Mutations in a minibinder against the PH domain of human PLEKHN1

A tryptophan, set in a strand near a histidine and an arginine, is the most distinctive residue of this site on the PH domain of human pleckstrin homology domain-containing family N member 1 (PLEKHN1). The binder is a 93-residue miniprotein. All structures here are models, and every effect on binding is a computed estimate that has not been tested by experiment.

Target sequence: AVCASRVKLQHLPAQEQWDRLLVLYPTSLAIFSEELDGLCFKGELPLRAVHINLEEKEKQIRSFLIEGPLINTIRVVCASYEDYGHWLLCLRAVTHRE

Starting binder sequence: GKAVDELLFAGPFTDKSGKKYAFLIYIFESLDKNGNIKYSYELEMYSRDPKTKKKEKTIENFNSFKELSDFIKSNFINKKKYEKALEYVKKSQ

In silico complex, binder last:
């Protein structure tokens, strides 16, 4: 994995946030929940099917948006600004979006 | 009630007409008449209108995993992808 951290995921416009382990692979984002007996797979997003939106107002709450043609926008809220900064660096490294 | 879990699968899942979808599946928990745990499901199917490019969402509700599974099997053609998704939904219970 390129990076991983605990985040809160929000499927906009819903208000509910879900505690998840978000894992970045070179070609996809994987979503897990941490259970007593290990990780439980909760979803996957191919990086080619999404793009990352870094609006300034989202930075103030340590978040970035995942957007795509087939999904509602997902807000990823990081646990710290350190995690947030690491995510931005890692996402830039794997998305050769040119 | 309030969902106890959610799973997101970007797919794409292809229906019989060739239209492509992503799935967001919510799992709900309740009690039956005997006090046993009962699960129900909301399947949100996201797509885009091919002409207008507008995002669309269709919602179906099911009172059992079998009903959810049967619905998906009868409406979608990418068997390998949707069976894997259904496997993960079942494991989340």
């Amino acid at each position: 994995a390129v990076c991983a951290s605990r985040v809160k995921l929000q499927h906009l416009p819903a208000q509910e946030q879900w505690d998840r382990l978000l894992v970045l692979y070179p070609t996809s984002l994987a979503i897990f929940s941490e259970e007593l007996d290990g990780l439980c797979f909760k979803g996957e997003l191919p990086l080619r099917a999404v793009h990352i939106n870094l609006e300034e107002k989202e930075k103030q709450i340590r978040s970035f948006l995942i957007e795509g043609p087939l999904i509602n926008t997902i807000r990823v809220v990081c646990a710290s600004y350190e995690d947030y900064g690491h995510w931005l660096l890692c996402l830039r490294a794997v998305t050769h979006r040119e | 009630g309030k969902a106890v879990d959610e799973l997101l699968f970007a797919g794409p899942f292809t229906d019989k007409s060739g239209k492509k979808y992503a799935f967001l599946i919510y799992i709900f928990e309740s009690l039956d008449k005997n006090g046993n745990i009962k699960y129900s499901y909301e399947l949100e199917m996201y797509s885009r209108d091919p002409k207008t490019k507008k995002k669309e969402k269709t919602i179906e509700n099911f009172n059992s995993f079998k009903e959810l599974s049967d619905f998906i099997k009868s409406n979608f053609i990418n068997k390998k992808k949707y069976e894997k998704a259904l496997e993960y939904v079942k494991k989340s219970q």

In the starting model, binder strand 1 pairs with the target strand that carries F41, K42, E44 and L45, and also reaches target H11, W18 and R20. Binder strands 3 to 5 meet the target loop from P69 to N72, while binder helix 2 lies against target F41. Each step mutates the baseline, meaning the best design up to that point, and is compared with it.

Step 1. E6->D shortens a glutamate in binder strand 1 that lies against target H11 and W18, hydrogen-bonds to H11, and meets target R20 through a salt bridge and a backbone hydrogen bond. Predicted binding is essentially unchanged, and the baseline stays. Binder D6 keeps the polar contacts and still touches W18, although it no longer packs against H11. The extra methylene of glutamate apparently adds little.

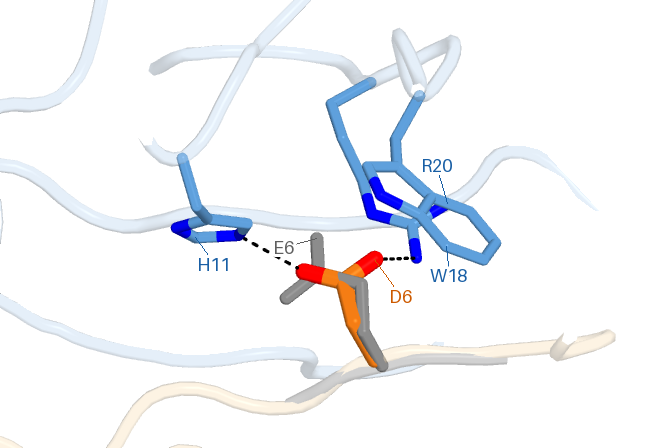
E6->D beside target H11, W18 and R20, with the old side chain in gray, the new one in orange and target residues in blue. Only one of the repeated predictions is pictured each time, with dashes for its possible hydrogen bonds; the discussion ignores those that don't recur across predictions.

Step 2. E6->R/Y21->N reverses the charge of the same glutamate and replaces a strand 3 tyrosine that only grazes target L70. The pair underperforms severely in silico and is dropped. The model gives no reliable placement of the binder, so new contacts cannot be described. Repulsion between binder R6 and target R20 is plausible, but the loss of the tyrosine may also contribute.

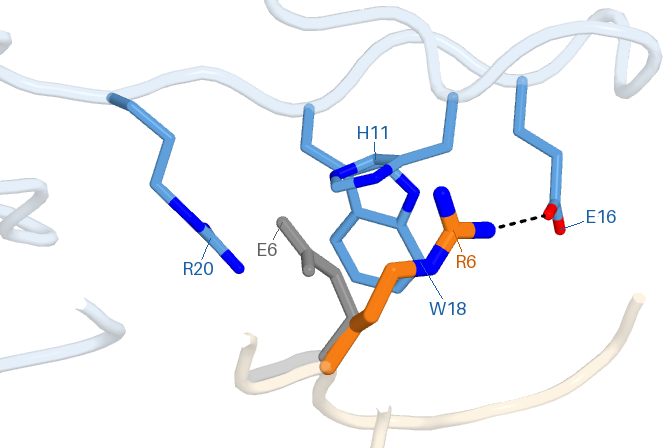
E6->R with target H11, E16, W18 and R20.

Step 3. K2->H/D5->S changes a loop lysine with no persistent target contact and a strand 1 aspartate that forms salt bridges with target R20 and K42. This is predicted to weaken binding greatly, and neither mutation is kept. The bound arrangement becomes uncertain. Removing an acid from between basic target residues is the likelier cause, although it is not tested alone.

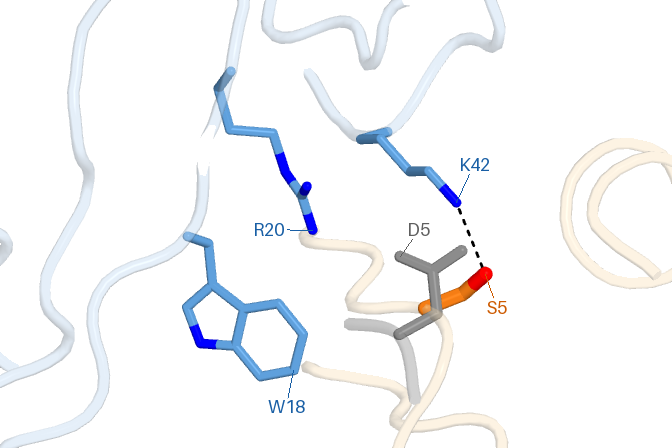
D5->S with target W18, R20 and K42.

Step 4. K55->R/Y88->S alters two separate regions. Binder K55, in strand 5, touches target P69 and hydrogen-bonds to the backbone of G68 and I71; binder Y88, in helix 2, rests on target F41. The variant outperforms the baseline by a wide margin in silico, and both mutations are carried forward. Binder R55 lies along target L70 and I71, bonding to N72 and the I71 backbone. Binder S88 still touches F41, binder K84 now meets F41 and forms a salt bridge with target E44, and binder F9 gains contact with target K42. Arginine may fit the loop better, and serine may leave room for K84, but the gain cannot be assigned to either alone.

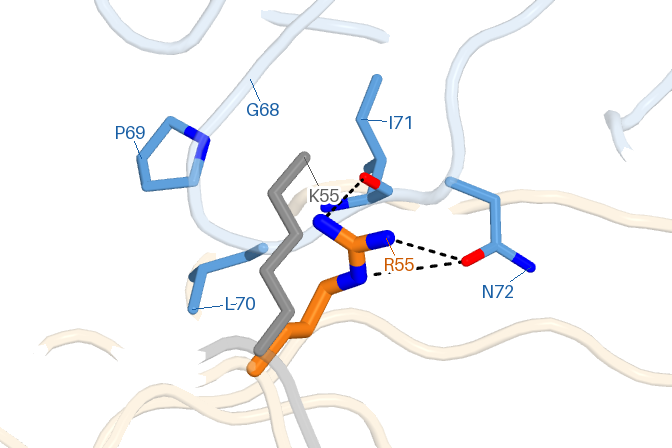
K55->R with target G68, P69, L70, I71 and N72.

Step 5. A3->I/E6->R enlarges a loop alanine that touches target W18 and replaces the glutamate beside target H11, W18 and R20. Binding is predicted to weaken, so the baseline is retained. Binder I3 and R6 make the same kinds of contact as their predecessors, which leaves the loss unexplained by contacts alone. A positive charge near target R20 would be consistent with step 2, though neither step isolates the arginine.

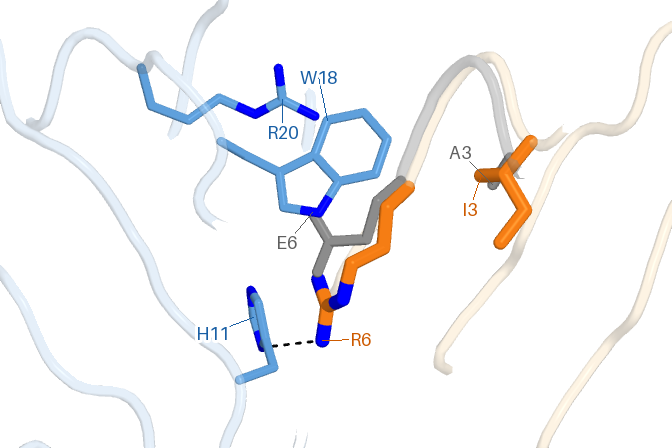
A3->I/E6->R with target H11, W18 and R20.

Step 6. A22->V/K91->G replaces a strand 3 alanine resting on target L70 and a helix 2 lysine that brushes target C40. The double mutant underperforms in silico and is set aside. Binder V22 still meets L70, while G91 has no lasting target contact. Binder L8, F9 and R48 lose contact with target I74, K42 and P69, respectively, and binder K90 approaches the like-charged K42. Valine may crowd the loop, or glycine may loosen the helix.

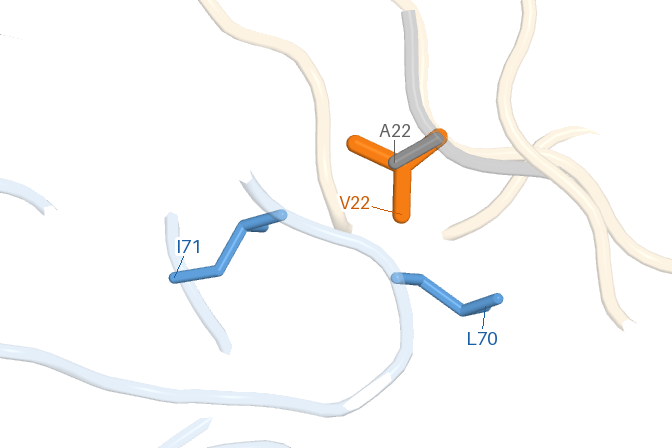
A22->V with target L70 and I71.

Step 7. A10->P changes the loop residue just beyond strand 1, which in the baseline touches target L45 and shares a backbone hydrogen bond with target E44. A large weakening of binding is predicted, and alanine stays. No dependable complex emerges. Proline has no amide hydrogen and restricts backbone geometry, so it probably disrupts the pairing with the target strand.

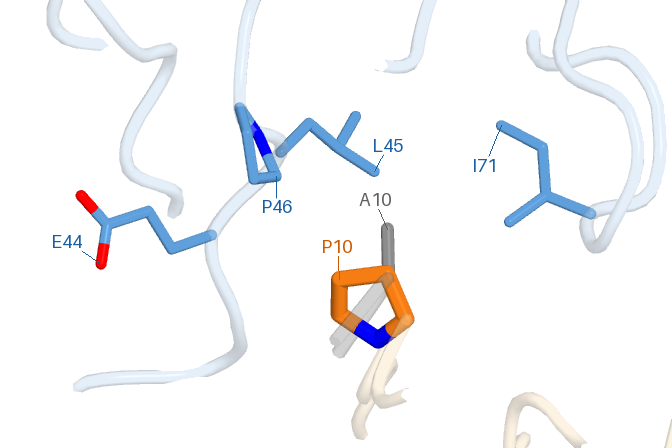
A10->P with target E44, L45, P46 and I71.

Step 8. F9->K puts lysine in place of the strand 1 phenylalanine that lies over target F41, K42 and G43. In silico, the mutant underperforms badly and is discarded. Its position on the target cannot be modeled with confidence. A flexible, charged chain is likely a poor substitute for a flat ring on this surface, particularly beside the positive charge of target K42.

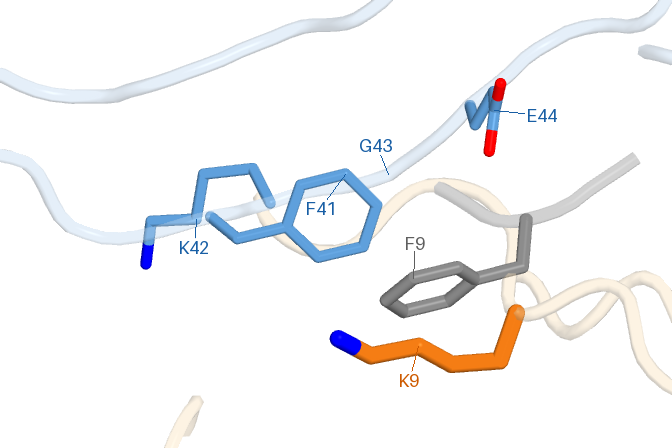
F9->K with target F41, K42, G43 and E44.

Step 9. L8->F enlarges a strand 1 leucine whose side chain meets target H11, L45 and I74 and whose backbone pairs with target K42 and E44. The computed result is level with the baseline, which keeps leucine. Binder F8 preserves these contacts and also reaches target I71. This largely nonpolar patch seems to accommodate a bigger hydrophobic group without rewarding it.

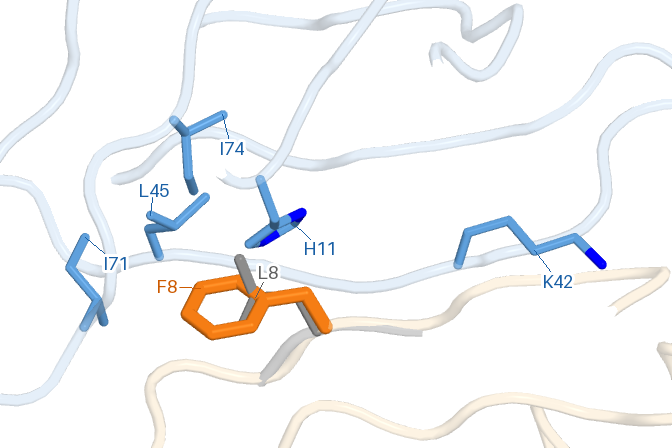
L8->F with target H11, K42, L45, I71 and I74.

Step 10. A22->K/S88->I changes the strand 3 alanine against target L70 and the helix 2 serine against target F41. Together the mutations are predicted to weaken binding sharply, and both are dropped. There is no trustworthy bound model to inspect. Lysine may force bulk and charge against the nonpolar L70, or the branched isoleucine may disturb how the helix sits on F41.

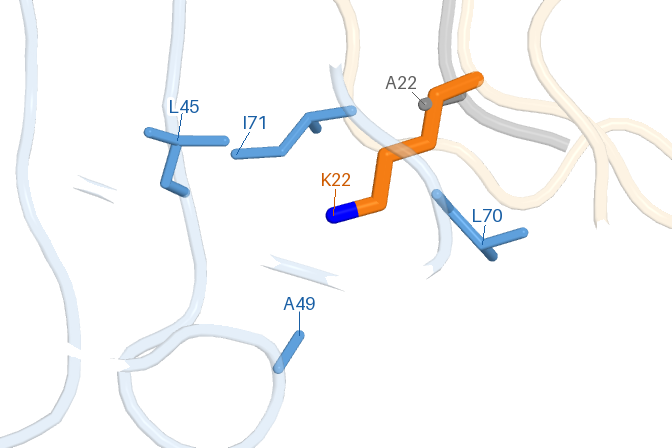
A22->K with target L45, A49, L70 and I71.

Step 11. L8->S/S88->W shrinks the leucine that contacts target H11, L45 and I74 and enlarges the serine beside target F41. This combination underperforms in silico and is not adopted. Binder S8 retains the backbone pairing but loses the side-chain packing, W88 touches F41, and binder Y46 loses its hydrogen bond to target N72. Uncovering the nonpolar patch is a likely cost, although bulk at position 88 could also matter.

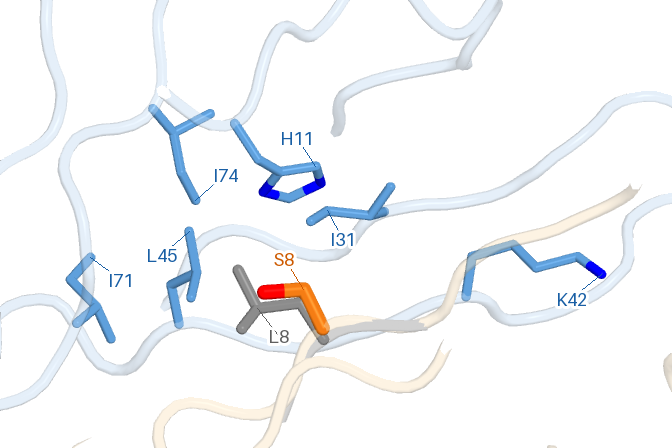
L8->S with target H11, I31, K42, L45, I71 and I74.

Step 12. R55->L replaces the strand 5 arginine that lies along target L70 and I71 and hydrogen-bonds to N72 and the I71 backbone. Predicted binding holds steady, and arginine remains in the baseline. Binder L55 makes no such bonds but fits against L70, I71 and N72. Nonpolar contact with this loop apparently serves about as well, suggesting that a positive charge is not required here.

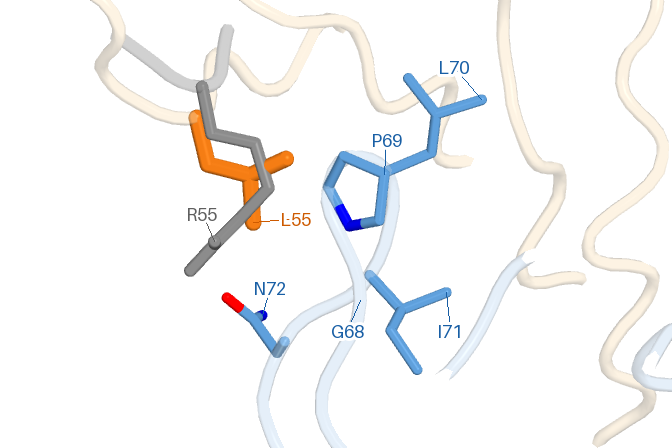
R55->L with target G68, P69, L70, I71 and N72.

Step 13. A10->F/R48->E changes the loop alanine beside target E44 and L45 and a strand 4 arginine that leans on target P69. The pair is predicted to weaken binding and is not kept. Binder F10 maintains the backbone bond and spreads over target L45, P46, A49 and L70, whereas E48 only skims the target loop and binder L8 loses target I74. These losses may outweigh the added aromatic contact, but the two mutations cannot be separated.

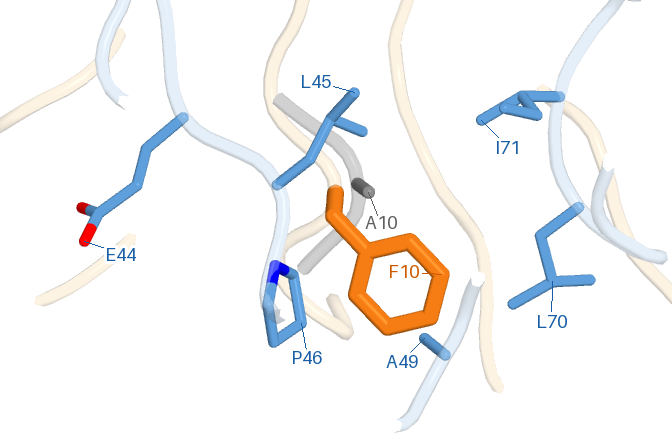
A10->F with target E44, L45, P46, A49, L70 and I71.

Step 14. F9->W enlarges the strand 1 ring that covers target F41, K42 and G43. Tryptophan underperforms phenylalanine in silico, leaving the baseline as it is. Binder W9 contacts target F41, G43 and E44, and binder S88 loses its contact with F41. Taken with the larger loss for lysine, this suggests that the surface prefers an aromatic ring of about phenylalanine's size.

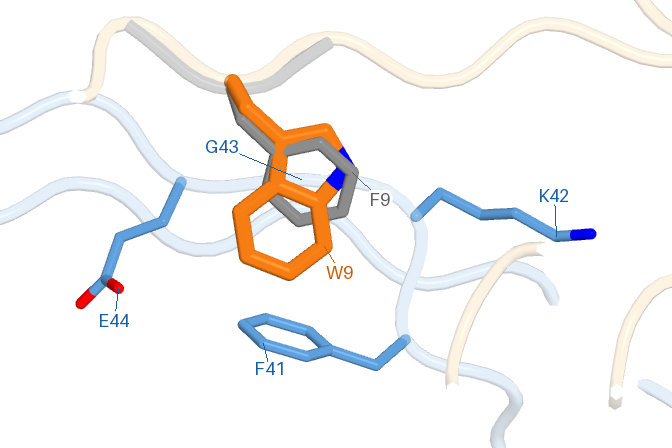
F9->W with target F41, K42, G43 and E44.

Step 15. Y26->R replaces a strand 3 tyrosine that touches target W18 in the starting design but has no stable target contact in the baseline. No appreciable change in binding is predicted, and tyrosine is retained. Binder R26 likewise makes no lasting contact, although binder E6 gains a hydrogen bond to W18. The position is probably too peripheral to matter much.

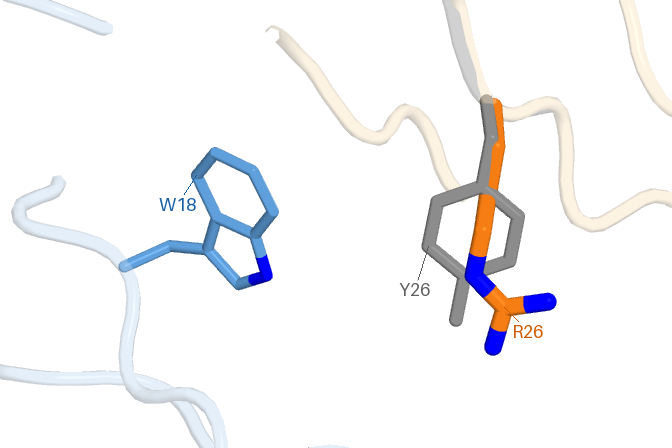
Y26->R with target W18.

Step 16. K84->F substitutes an aromatic ring for the helix 2 lysine that rests on target F41 and forms a salt bridge with target E44. The mutation is predicted to weaken binding greatly and is rejected. Binder F84 still touches F41, but the salt bridge is gone, as are the contacts of binder S88 with F41 and binder F9 with target K42. Lysine seems to suit this spot because its aliphatic stem can lie on the ring while its charged tip reaches the acid.

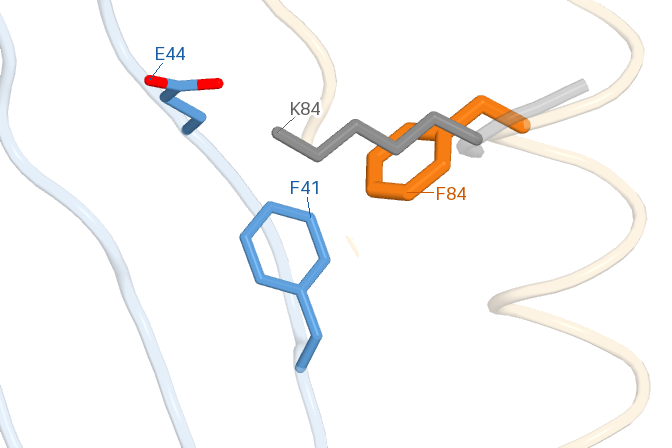
K84->F with target F41 and E44.

Step 17. E6->V replaces the strand 1 glutamate, which in the baseline touches target H11 and W18, hydrogen-bonds to H11 and makes a backbone hydrogen bond with target R20. Valine outperforms glutamate in silico and enters the baseline. Binder V6 gives up the bond to H11 but keeps the packing and the backbone bond, and binder L24 regains contact with H11. The starting salt bridge to R20 is already absent before this mutation, so the charge may offer little. A compact, strand-favoring hydrophobic residue plausibly fits the neighboring rings better.

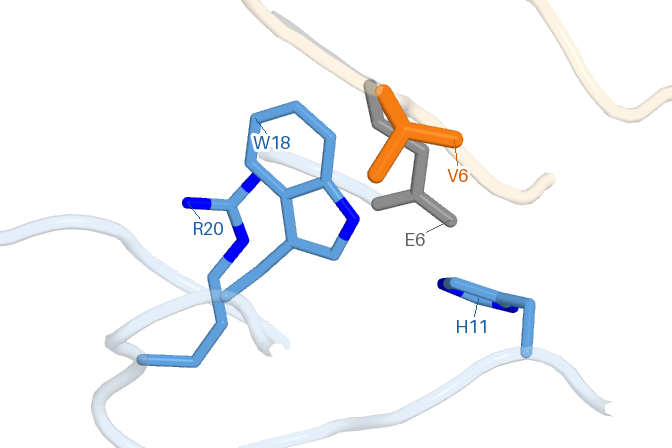
E6->V with target H11, W18 and R20.

Step 18. L8->D/F9->Q makes two adjacent strand 1 residues polar: the leucine against target H11, L45 and I74, and the phenylalanine against target F41 and G43. The variant underperforms heavily in silico and is discarded. Binder D8 hydrogen-bonds to H11 and touches target I31, but loses L45, I74 and the backbone bond to target E44. Binder Q9 makes only glancing contact. Loss of the central hydrophobic packing, along with part of the strand pairing, is the probable cause.

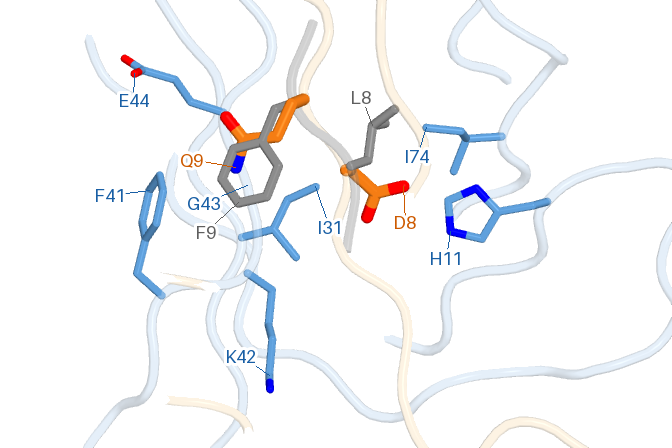
L8->D/F9->Q with target H11, I31, F41, K42, G43, E44 and I74.

The best design overall carries E6->V/K55->R/Y88->S, from steps 4 and 17. It far outperforms the starting design in silico, and its interface is modeled with confidence.

Final binder sequence: GKAVDVLLFAGPFTDKSGKKYAFLIYIFESLDKNGNIKYSYELEMYSRDPKTKKREKTIENFNSFKELSDFIKSNFINKKKYEKALESVKKSQ

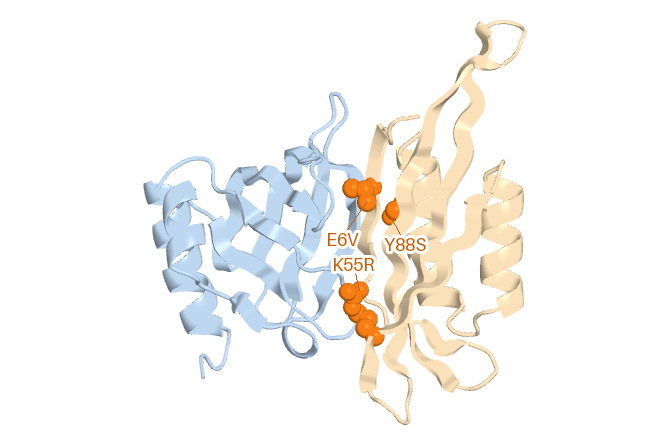
The whole final complex, with the target in pale blue, the binder in pale orange and the side chains that differ from the start as orange spheres.

Against this target, the predictions favor a binder strand whose backbone pairs with target K42 and E44 and whose side chains cover the nonpolar surfaces nearby. Binder position 8 takes leucine or phenylalanine against target L45 and I74, and position 9 does best with phenylalanine against target F41. Alanine at position 10 continues the pairing. At position 6, valine against target H11 and W18 is preferred, though either acid is tolerated.

Around this core, the models favor complementary charges: lysine at binder position 84 for target E44 and, less certainly, aspartate at position 5 for target R20 and K42. The target loop from P69 to N72 accepts arginine or leucine at binder position 55, with binder Y46 and R48 alongside. Small residues appear preferable at binder positions 22 and 88, although that evidence comes only from paired mutations. The predictions argue against proline at position 10, lysine or tryptophan at position 9, and phenylalanine at position 84. On the evidence of paired mutations, they also disfavor polar residues at positions 8 and 9 and arginine at position 6.